The target is a glycerophosphodiester phosphodiesterase from Bacillaceae, possibly one domain of the full protein.

Target sequence: MASLTIFGHRGSSGTHPENTLISFQAANKAGANGIELDVQLTKDGIPVVIHDERVDRTTNGVGWVKDFLYEDLIRLDAGQSFSSRFQGTPIPSLDEVLEWITSTTLSLNIELKTGYVSYEGIEDKILALLNHYQLKDRCIISSFNHYSVKHITQTDSPPETAILIMEKLVEPWDYLKKVGAHGLHIEWQSLDEDLMHNTQKRGIPVRAFTVNDQKEILKAQKLGCDAIFTDFPASSIQSF

The site is built mostly from loops, which mix charged and aromatic side chains, with contributions from strands and helices. Against it sits a helical minibinder of 75 residues.

Starting binder: SILEKKIKRLYEQNEGQFRGLLKGVLLFILDHMGEKERKLAIEKIPKIKTADEFLEFLKLFSPSQVRRIYRYFFH

Computed backbone of the complex, before any changes:
């Protein structure tokens, strides 16, 4: 049986506050093979780990990430909105997460959030941090903004890259060549046997998001997906 | 539907995340949609208590608008 790589989506985000160190640590403790996280920039250009362009959904703050100085952003509480037991959990910097990753064997998927806000220099800043920690070979960089992915692919000795898509595309393997990307990260409903046959034939990794249901996990495994992204890494691992 | 399943599960498993989602959707509509949609969101979202009420609210929007919300918050 082909093994299925399990990434904790924003960590163990079904049980801990998304995109926080405690969520990543929970995914690691559960035995996940990797973690997935989202990166944006503060006003003063610091890479920080958060999904939304605004802080409002997941913190006690109000406003756009791009309008906060890093020192102000880290004073926000990113845990209490999930549960009072996580009160005081900060938004982490990417630097903090990467430093912690070096103490683990985890693979890492970094999603660039460049679709709604144009963050000048974010690709190069992330690459510099990965290089500093020697994590390029353990990292996949992905985005729904395929221009950001293309930028990464054109650098010297780039990490692995993937494009994110929600819908079925006609012959996505040819499109991947235009971008220069290695893999395809696709919403799980858009998987089918034809896609998997053609990507496997070409050595293209396919990873499905967001897969939380046991039946969905088993179907992704049967179709031959390389990995899944799940909010529930502990229960997903127990499905096997 | 997949969206219905995800919203109901969120409501059942973590009321705080459901409340966060409502706040996030309000702001997403205010930031990215037109005046009609903004007016609906301002009027109705503060009154939403349950997953079913949120699902009824979403029916006021076009399929493409709902897809934009789904894509943003649920990948």
């Amino acid at each position: 049986m082909a093994s299925l790589t399990i990434f904790g989506h924003r960590g163990s985000s079904g049980t801990h506050p998304e995109n926080t160190l405690i969520s990543f640590q929970a995914a690691n403790k559960a035995g996940a093979n990797g973690i997935e996280l989202d990166v944006q920039l503060t006003k003063d250009g610091i890479p920080v780990v958060i999904h939304d362009e605004r802080v409002d959904r997941t913190t006690n703050g109000v406003g756009w990430v791009k309008d906060f100085l890093y020192e102000d952003l880290i004073r926000l509480d990113a845990g209490q909105s999930f549960s009072s037991r996580f009160q005081g959990t900060p938004i982490p910097s990417l630097d903090e997460v990467l430093e912690w990753i070096t103490s683990t064997t985890l693979s890492l998927n970094i999603e660039l959030k460049t679709g709604y806000v144009s963050y000048e220099g974010i690709e190069d800043k992330i690459l510099a941090l990965l290089n500093h920690y020697q994590l390029k070979d353990r990292c996949i960089i992905s985005s729904f903004n395929h221009y950001s992915v293309k930028h990464i692919t054109q650098t010297d000795s780039p990490p692995e890259t993937a494009i994110l898509i929600m819908e079925k595309l006609v012959e996505p393997w040819d499109y991947l060549k235009k971008v220069g990307a290695h893999g395809l990260h696709i919403e799980w409903q858009s998987l089918d046997e034809d896609l998997m046959h053609n990507t496997q034939k070409r050595g293209i990794p396919v990873r499905a998001f967001t897969v939380n249901d046991q039946k969905e996990i088993l179907k992704a495994q049967k179709l031959g997906c390389d990995a899944i992204f799940t909010d529930f890494p502990a229960s997903s691992i127990q499905s096997f | 539907s997949i969206l219905e399943k995800k919203i109901k599960r969120l409501y059942e498993q973590n009321e705080g995340q459901f409340r966060g989602l409502l706040k996030g959707v309000l702001l997403f509509i205010l930031d990215h949609m037109g005046e009609k949609e903004r007016k609906l969101a301002i009027e109705k979202i503060p009154k939403i208590k349950t997953a079913d009420e949120f699902l009824e609210f979403l029916k006021l929007f076009s399929p493409s608008q709902v897809r934009r919300i789904y894509r943003y918050f649920f990948h």

All structures and binding changes here come from computation, and none is measured in the lab. Substitutions always refer to the binder, and each mutant is built from, and compared with, the best design so far.

We begin with I2L/D31V/R67E/R71W. Ile2 rests on target Gln189 and Arg71 on target Met166, while Asp31 and Arg67 form salt bridges with target Arg54 and Glu167. The mutant is predicted to weaken binding greatly. Trp71 still meets Met166, but both salt bridges disappear, a plausible cause: valine has no charge, and glutamate has the wrong one for Glu167.

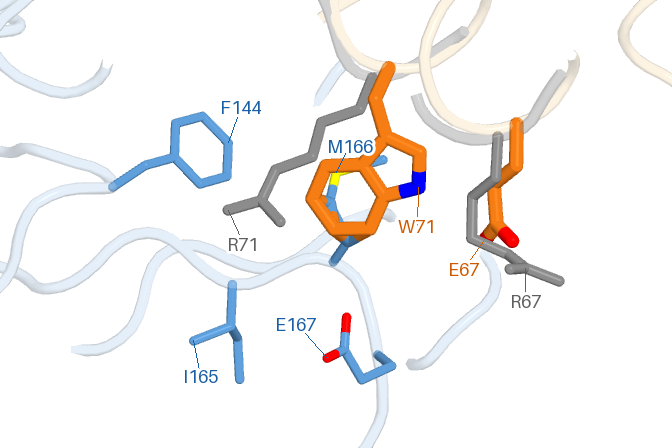
R71W and R67E near target Met166 and Glu167, with old side chains gray, new ones orange and target residues blue. Only one of the repeated predictions is pictured each time, with dashes for its possible hydrogen bonds; a bond that most other predictions lack is treated as absent in the text.

In G16S/L21I/R71Y/F73Y, Gly16 and Leu21 only graze target Ser81 and Arg57, while Arg71 lies on target Met166 and Phe73 on Arg57. Computed binding drops sharply. Both tyrosines keep the packing, and Ser16 adds a hydrogen bond to the Ser81 backbone, so the contacts do not explain the loss.

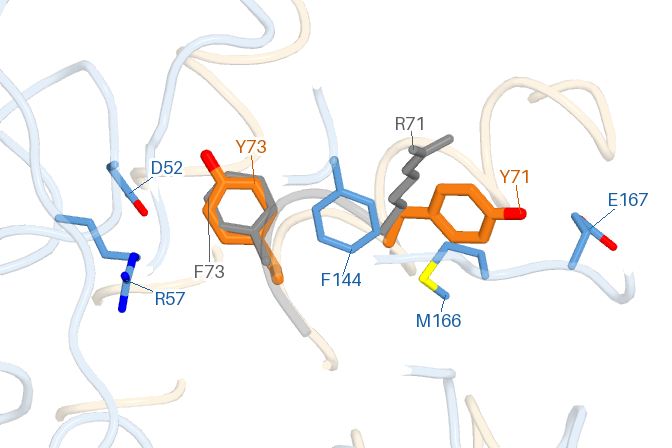
R71Y and F73Y with target Arg57, Met166 and Glu167.

E12Y/L27K/R71Y/Y72E changes Arg71 again, along with Glu12, which has no lasting contact, and Leu27, which lies on target Arg54 and Asp56. Tyr72 nestles against target Asp52, Glu53 and Tyr116, with hydrogen bonds to His51 and Glu53. This mutant ranks far worse. Glu72 loses those interactions and faces two acids, while Lys27 sits beside Arg54. Repulsion probably outweighs a new hydrogen bond from Tyr71 to target Glu167.

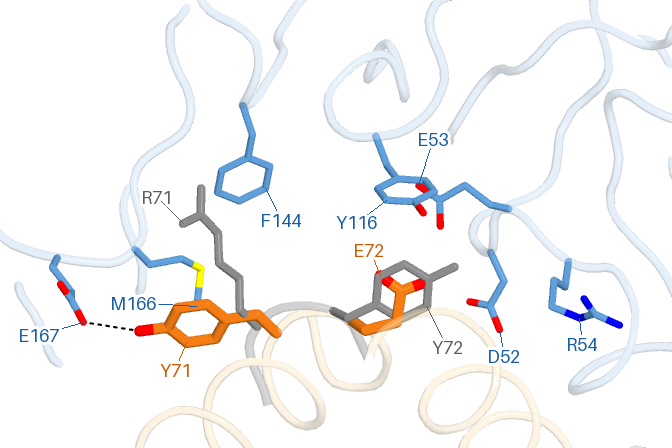
Y72E and R71Y with target Asp52, Glu53, Tyr116 and Met166.

F28K/Y70F/R71Y replaces Phe28, which leans on target Tyr116, and Tyr70 and Arg71, which share target Met166. Tyr70 also hydrogen-bonds to target Glu187. The change is predicted to destabilize the complex severely. The binder can no longer be placed reliably, perhaps because it lacks the ring at 28 or the hydroxyl at 70.

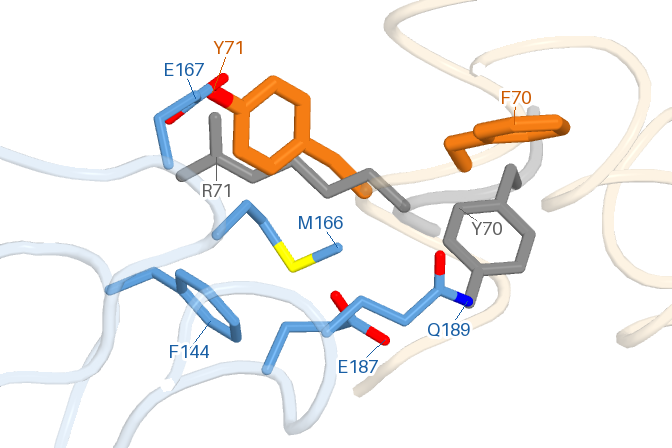
R71Y and Y70F near target Met166, Glu167 and Glu187.

Next comes G16W/Q17W/L27Y/Y72H. Gly16 and Gln17 border target Ser81 and Phe82, and Leu27 and Tyr72 meet the target's 51–56 loop. Computed binding falls steeply, and no dependable pose emerges. Three larger side chains may crowd the surface, and histidine may lack tyrosine's reach.

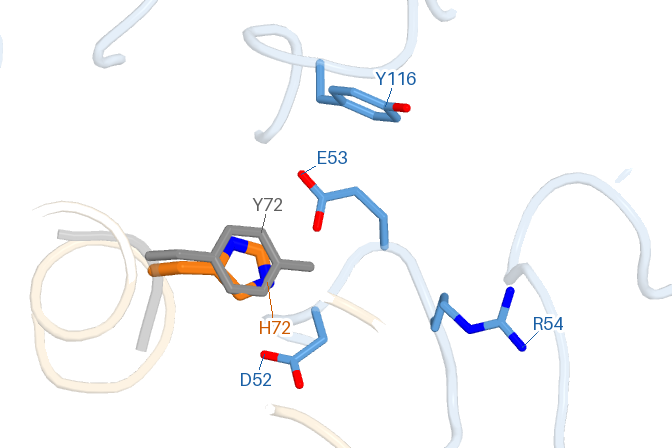
Y72H beside target Asp52, Glu53 and Tyr116.

In Y11R/E12Q/L26K/R71Y, only Arg71, on target Met166, starts with a steady contact. The mutant is predicted to strengthen binding and becomes the best design so far. Tyr71 covers Met166 and hydrogen-bonds to target Glu167, although binder Tyr70 leaves Met166. An aromatic ring suits methionine, but R71Y also appears in three poorly ranked mutants, so its companions matter. Here they add positive charge, which may suit the site's many acids.

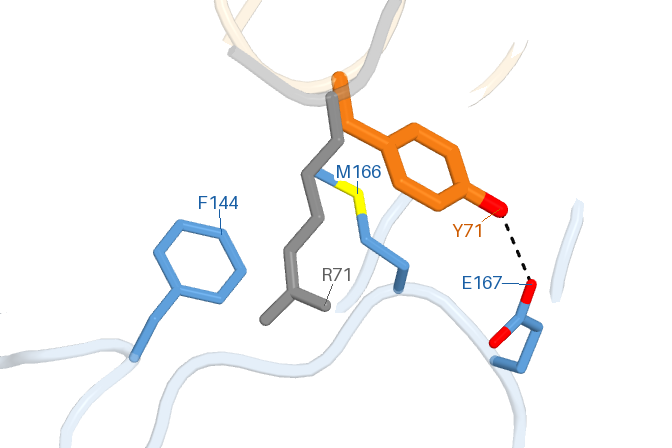
R71Y with target Phe144, Met166 and Glu167.

With those four substitutions carried forward, we try H32F/E43K/D52E/H75A. His32 touches target Tyr116, and His75 now lies against target Met166, Phe209 and Thr210, hydrogen-bonding to the threonine. Binder Glu43 and Asp52 hold no stable contacts. Computed binding is essentially unchanged, and the mutant is not kept. Phe32 also reaches target Trp64, while Ala75 loses Thr210. These effects may cancel, or both may be small.

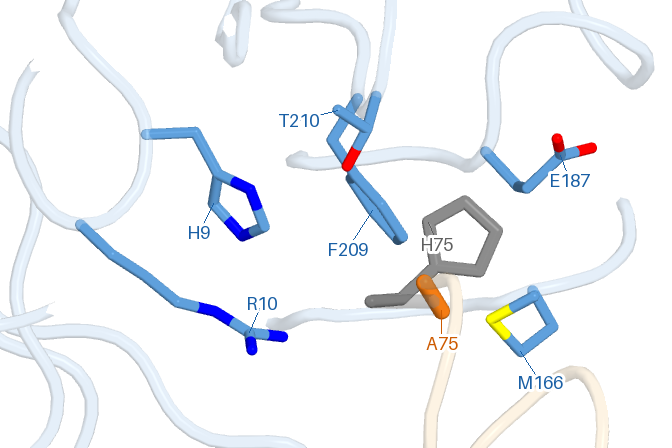
H75A among target Met166, Phe209 and Thr210.

R9M/R68V/F73D alters Arg9, on target Phe232, Arg68, which brushes target Tyr116, and Phe73, on target Arg57. It ranks much worse, with no trustworthy placement. Aspartate could in principle pair with Arg57, but losing a ring and two positive charges may cost more.

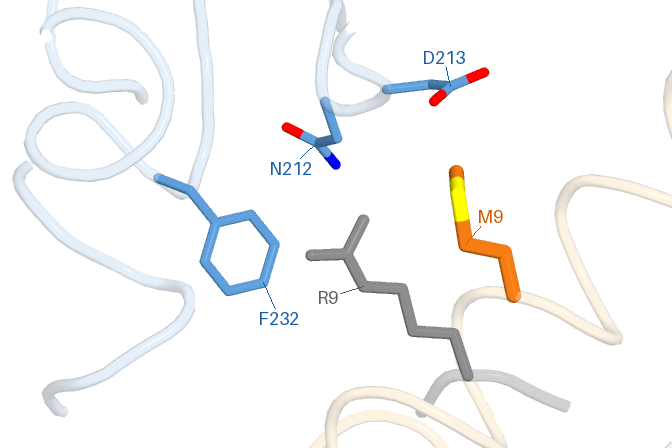
R9M near target Asn212, Asp213 and Phe232.

Q13K/K23L/Y71R restores arginine where Tyr71 meets target Met166 and Glu167. Gln13 skims target Phe232, and Lys23 hydrogen-bonds to the backbone of target Asp56. Computed binding goes down. Leu23 and Arg71 keep their packing, but both hydrogen bonds vanish, and either could account for the decline.

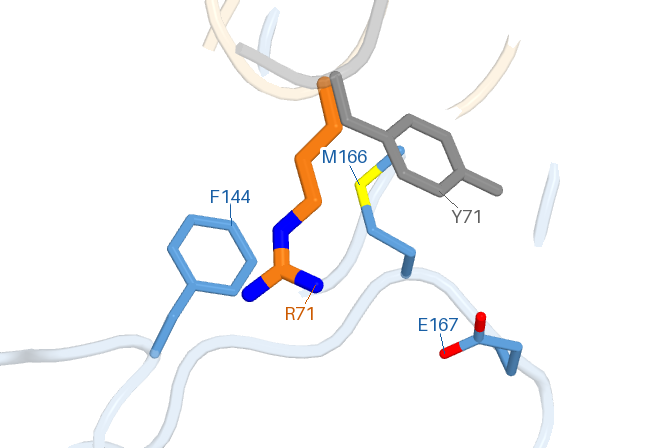
Y71R with target Met166 and Glu167.

K6Q/H32L/Y71L/H75Y changes Lys6, lightly touching target Thr210 and Asn212, His32 on target Tyr116, and Tyr71 and His75, hydrogen-bonded to target Glu167 and Thr210. The mutant is predicted to weaken binding substantially. Tyr75 spreads over target Phe144, Met166, Glu187 and Phe209, yet both hydrogen bonds go, and binder Phe28 leaves Tyr116. The wider packing apparently cannot compensate.

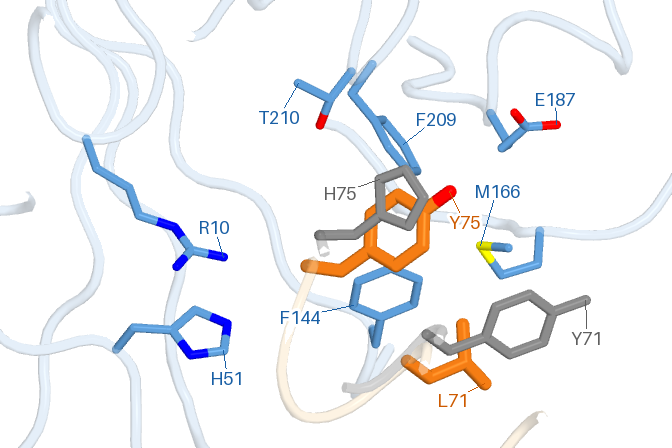
H75Y and Y71L among target Phe144, Met166, Glu187 and Phe209.

In L27A/H32N/L60K, Leu27 covers target Arg54 and Asp56, His32 meets target Tyr116, and Leu60 has no regular target partner. The result ranks far worse. Ala27 retains its neighbours with a smaller side chain, Asn32 scarcely reaches Tyr116, and binder Tyr72 loses its bond to target His51. Thinner packing may be responsible, or Lys60 may disturb the binder's fold.

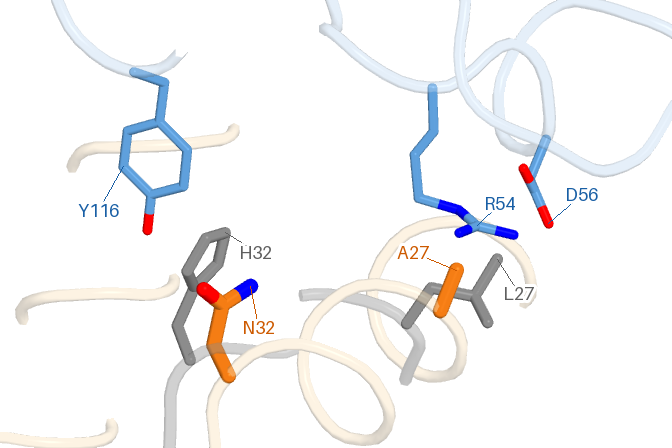
L27A and H32N with target Arg54, Asp56 and Tyr116.

K23Y/F28S/Y70H/Y71E replaces Lys23 at target Asp56, Phe28 at Tyr116, Tyr70 just within reach of Glu187 and Gln189, and Tyr71 at Met166 and Glu167. It is predicted to destabilize the complex greatly, and the pose becomes uncertain. Serine offers little packing, and Glu71 would presumably repel Glu167.

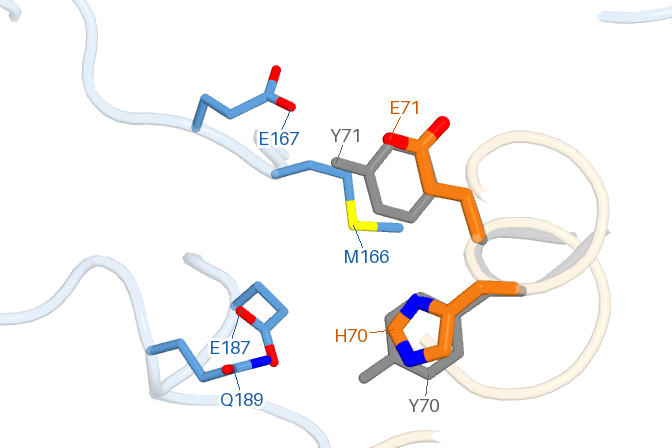
Y71E and Y70H, overlaid on the earlier pose, near target Met166, Glu167 and Glu187.

K23R/D31H/Y72E changes Lys23 at target Asp56, Asp31, paired with target Arg54, and Tyr72 at target Asp52 and Glu53. Computed binding goes far down, with no well-defined complex. Giving up a salt bridge while setting an acid among acids is a likely explanation.

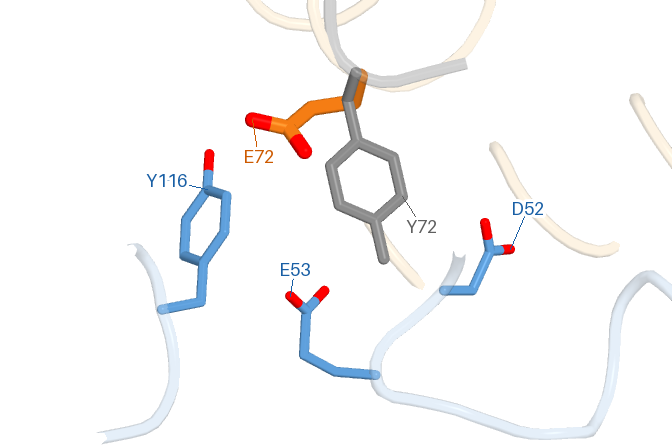
Y72E, overlaid on the earlier pose, beside target Asp52, Glu53 and Tyr116.

In K6F/E15P/R67M, Lys6 grazes target Thr210 and Asn212, Arg67 now only brushes target Glu167, and Glu15 has no steady partner. The mutant ranks better and becomes the best design so far, so all three substitutions carry forward. None of the new residues holds a contact. Instead, binder Lys5 hydrogen-bonds to target Gln189 and Lys8 pairs with target Asp213, while Ile2 lets go. The first helix may have shifted, and proline may suit the start of the second.

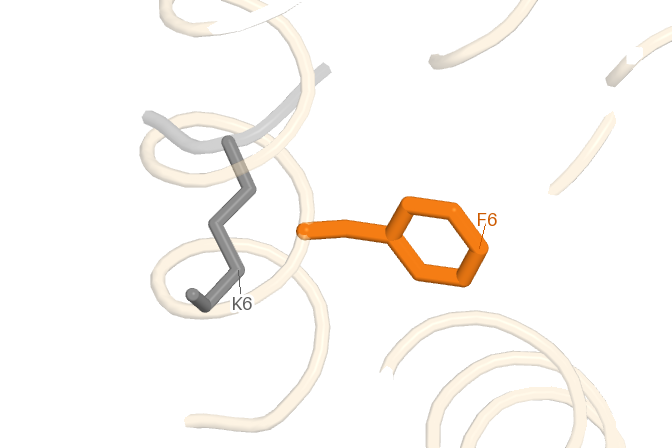
K6F with the earlier binder overlaid on the new pose, and no target residue near enough to draw.

G20E/Y72R/H75V alters Gly20, close to target Arg57, Tyr72, bonded to target His51 and Glu53, and His75, on target Phe209. It is predicted to weaken binding markedly, even though Arg72 forms a salt bridge with Glu53 and the other two residues gain hydrogen bonds. Arg72 gives up target His51 and Tyr116, and Glu20 approaches the like-charged target Glu18. Opposite charge seems a poor replacement for the tyrosine's fit.

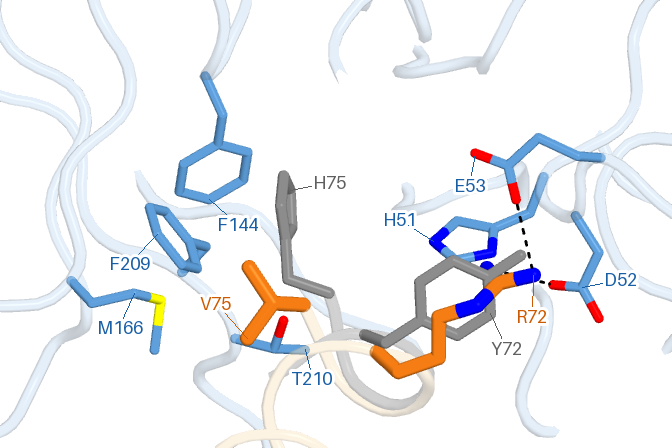
H75V and Y72R with target His51, Asp52, Glu53 and Phe209.

In K8W/G16H/Q17T/F74W, Lys8 pairs with target Asp213 and Glu216, and Gly16 flanks target Phe82. Gln17 packs on Phe82 and bonds to the backbone of target Ser13, while the Phe74 backbone bonds to target Thr210. Computed binding declines sharply. Trp8 and His16 find new packing, but the salt bridges and both hydrogen bonds are lost, probably a greater cost.

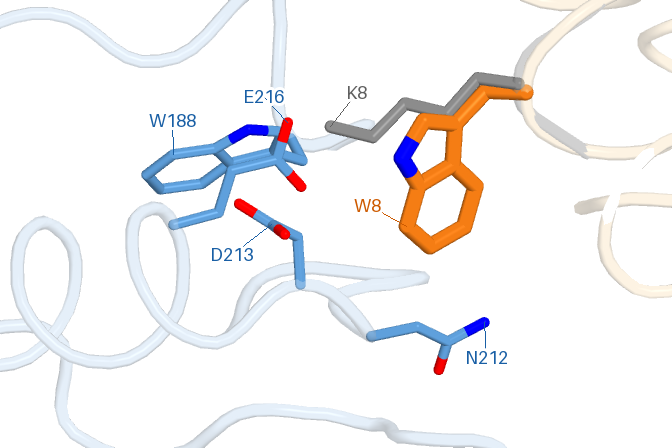
K8W near target Asn212, Asp213 and Glu216.

K5S/G20A/Y72N changes Lys5, which engages target Glu187 and Gln189, Gly20 near target Arg57, and Tyr72 at target His51, Asp52, Glu53 and Tyr116. The mutant ranks worse. Ala20 packs on Arg57 and Ser5 keeps the Gln189 bond, but the Glu187 salt bridge goes and Asn72 merely grazes His51. Both shortened side chains likely contribute.

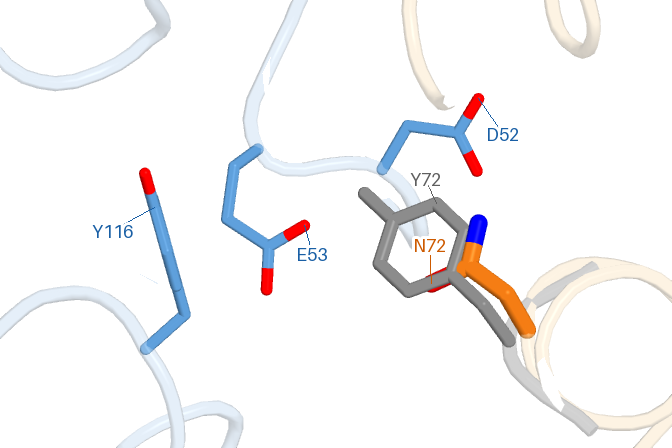
Y72N beside target Asp52, Glu53 and Tyr116.

The best design overall carries K6F/Y11R/E12Q/E15P/L26K/R67M/R71Y. It ranks far better than the start, and its interface is predicted with confidence.

Final binder: SILEKFIKRLRQQNPGQFRGLLKGVKLFILDHMGEKERKLAIEKIPKIKTADEFLEFLKLFSPSQVMRIYYYFFH

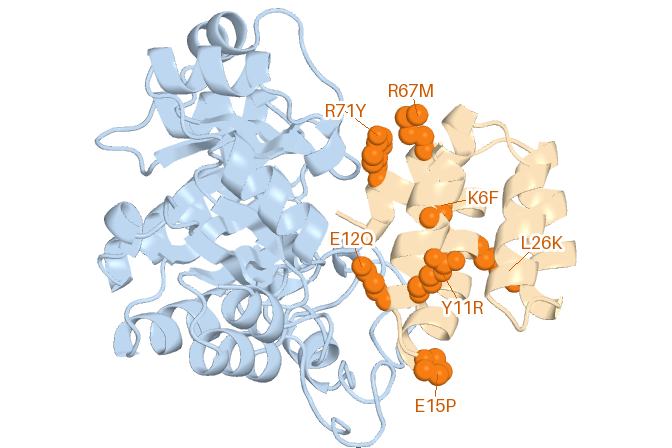
The final complex, with the target pale blue, the binder pale orange and the substituted side chains as orange spheres.

What does this target want? Every substitution comes in a group, so individual roles remain inferences. The predictions most consistently favor tyrosine at binder position 72, packed against target Asp52, Glu53 and Tyr116 and hydrogen-bonded to His51 and Glu53. Every mutant replacing it ranks worse. Beside it, they favor Tyr71 on target Met166 and Phe73 on target Arg57.

Along the second helix, the favored pattern is Gln17 at target Phe82, Leu27 over Arg54 and Asp56, an acid at 31 for Arg54, and rings at 28 and 32 for Tyr116. The first helix supplies positive charge, with Lys5 facing target Glu187, Lys8 facing Asp213 and Glu216, and Arg9 facing Asp231. The predictions argue against placing like charges together, especially an acid at 72, against shrinking the packing side chains, and against trading salt bridges or hydrogen bonds for bulk alone.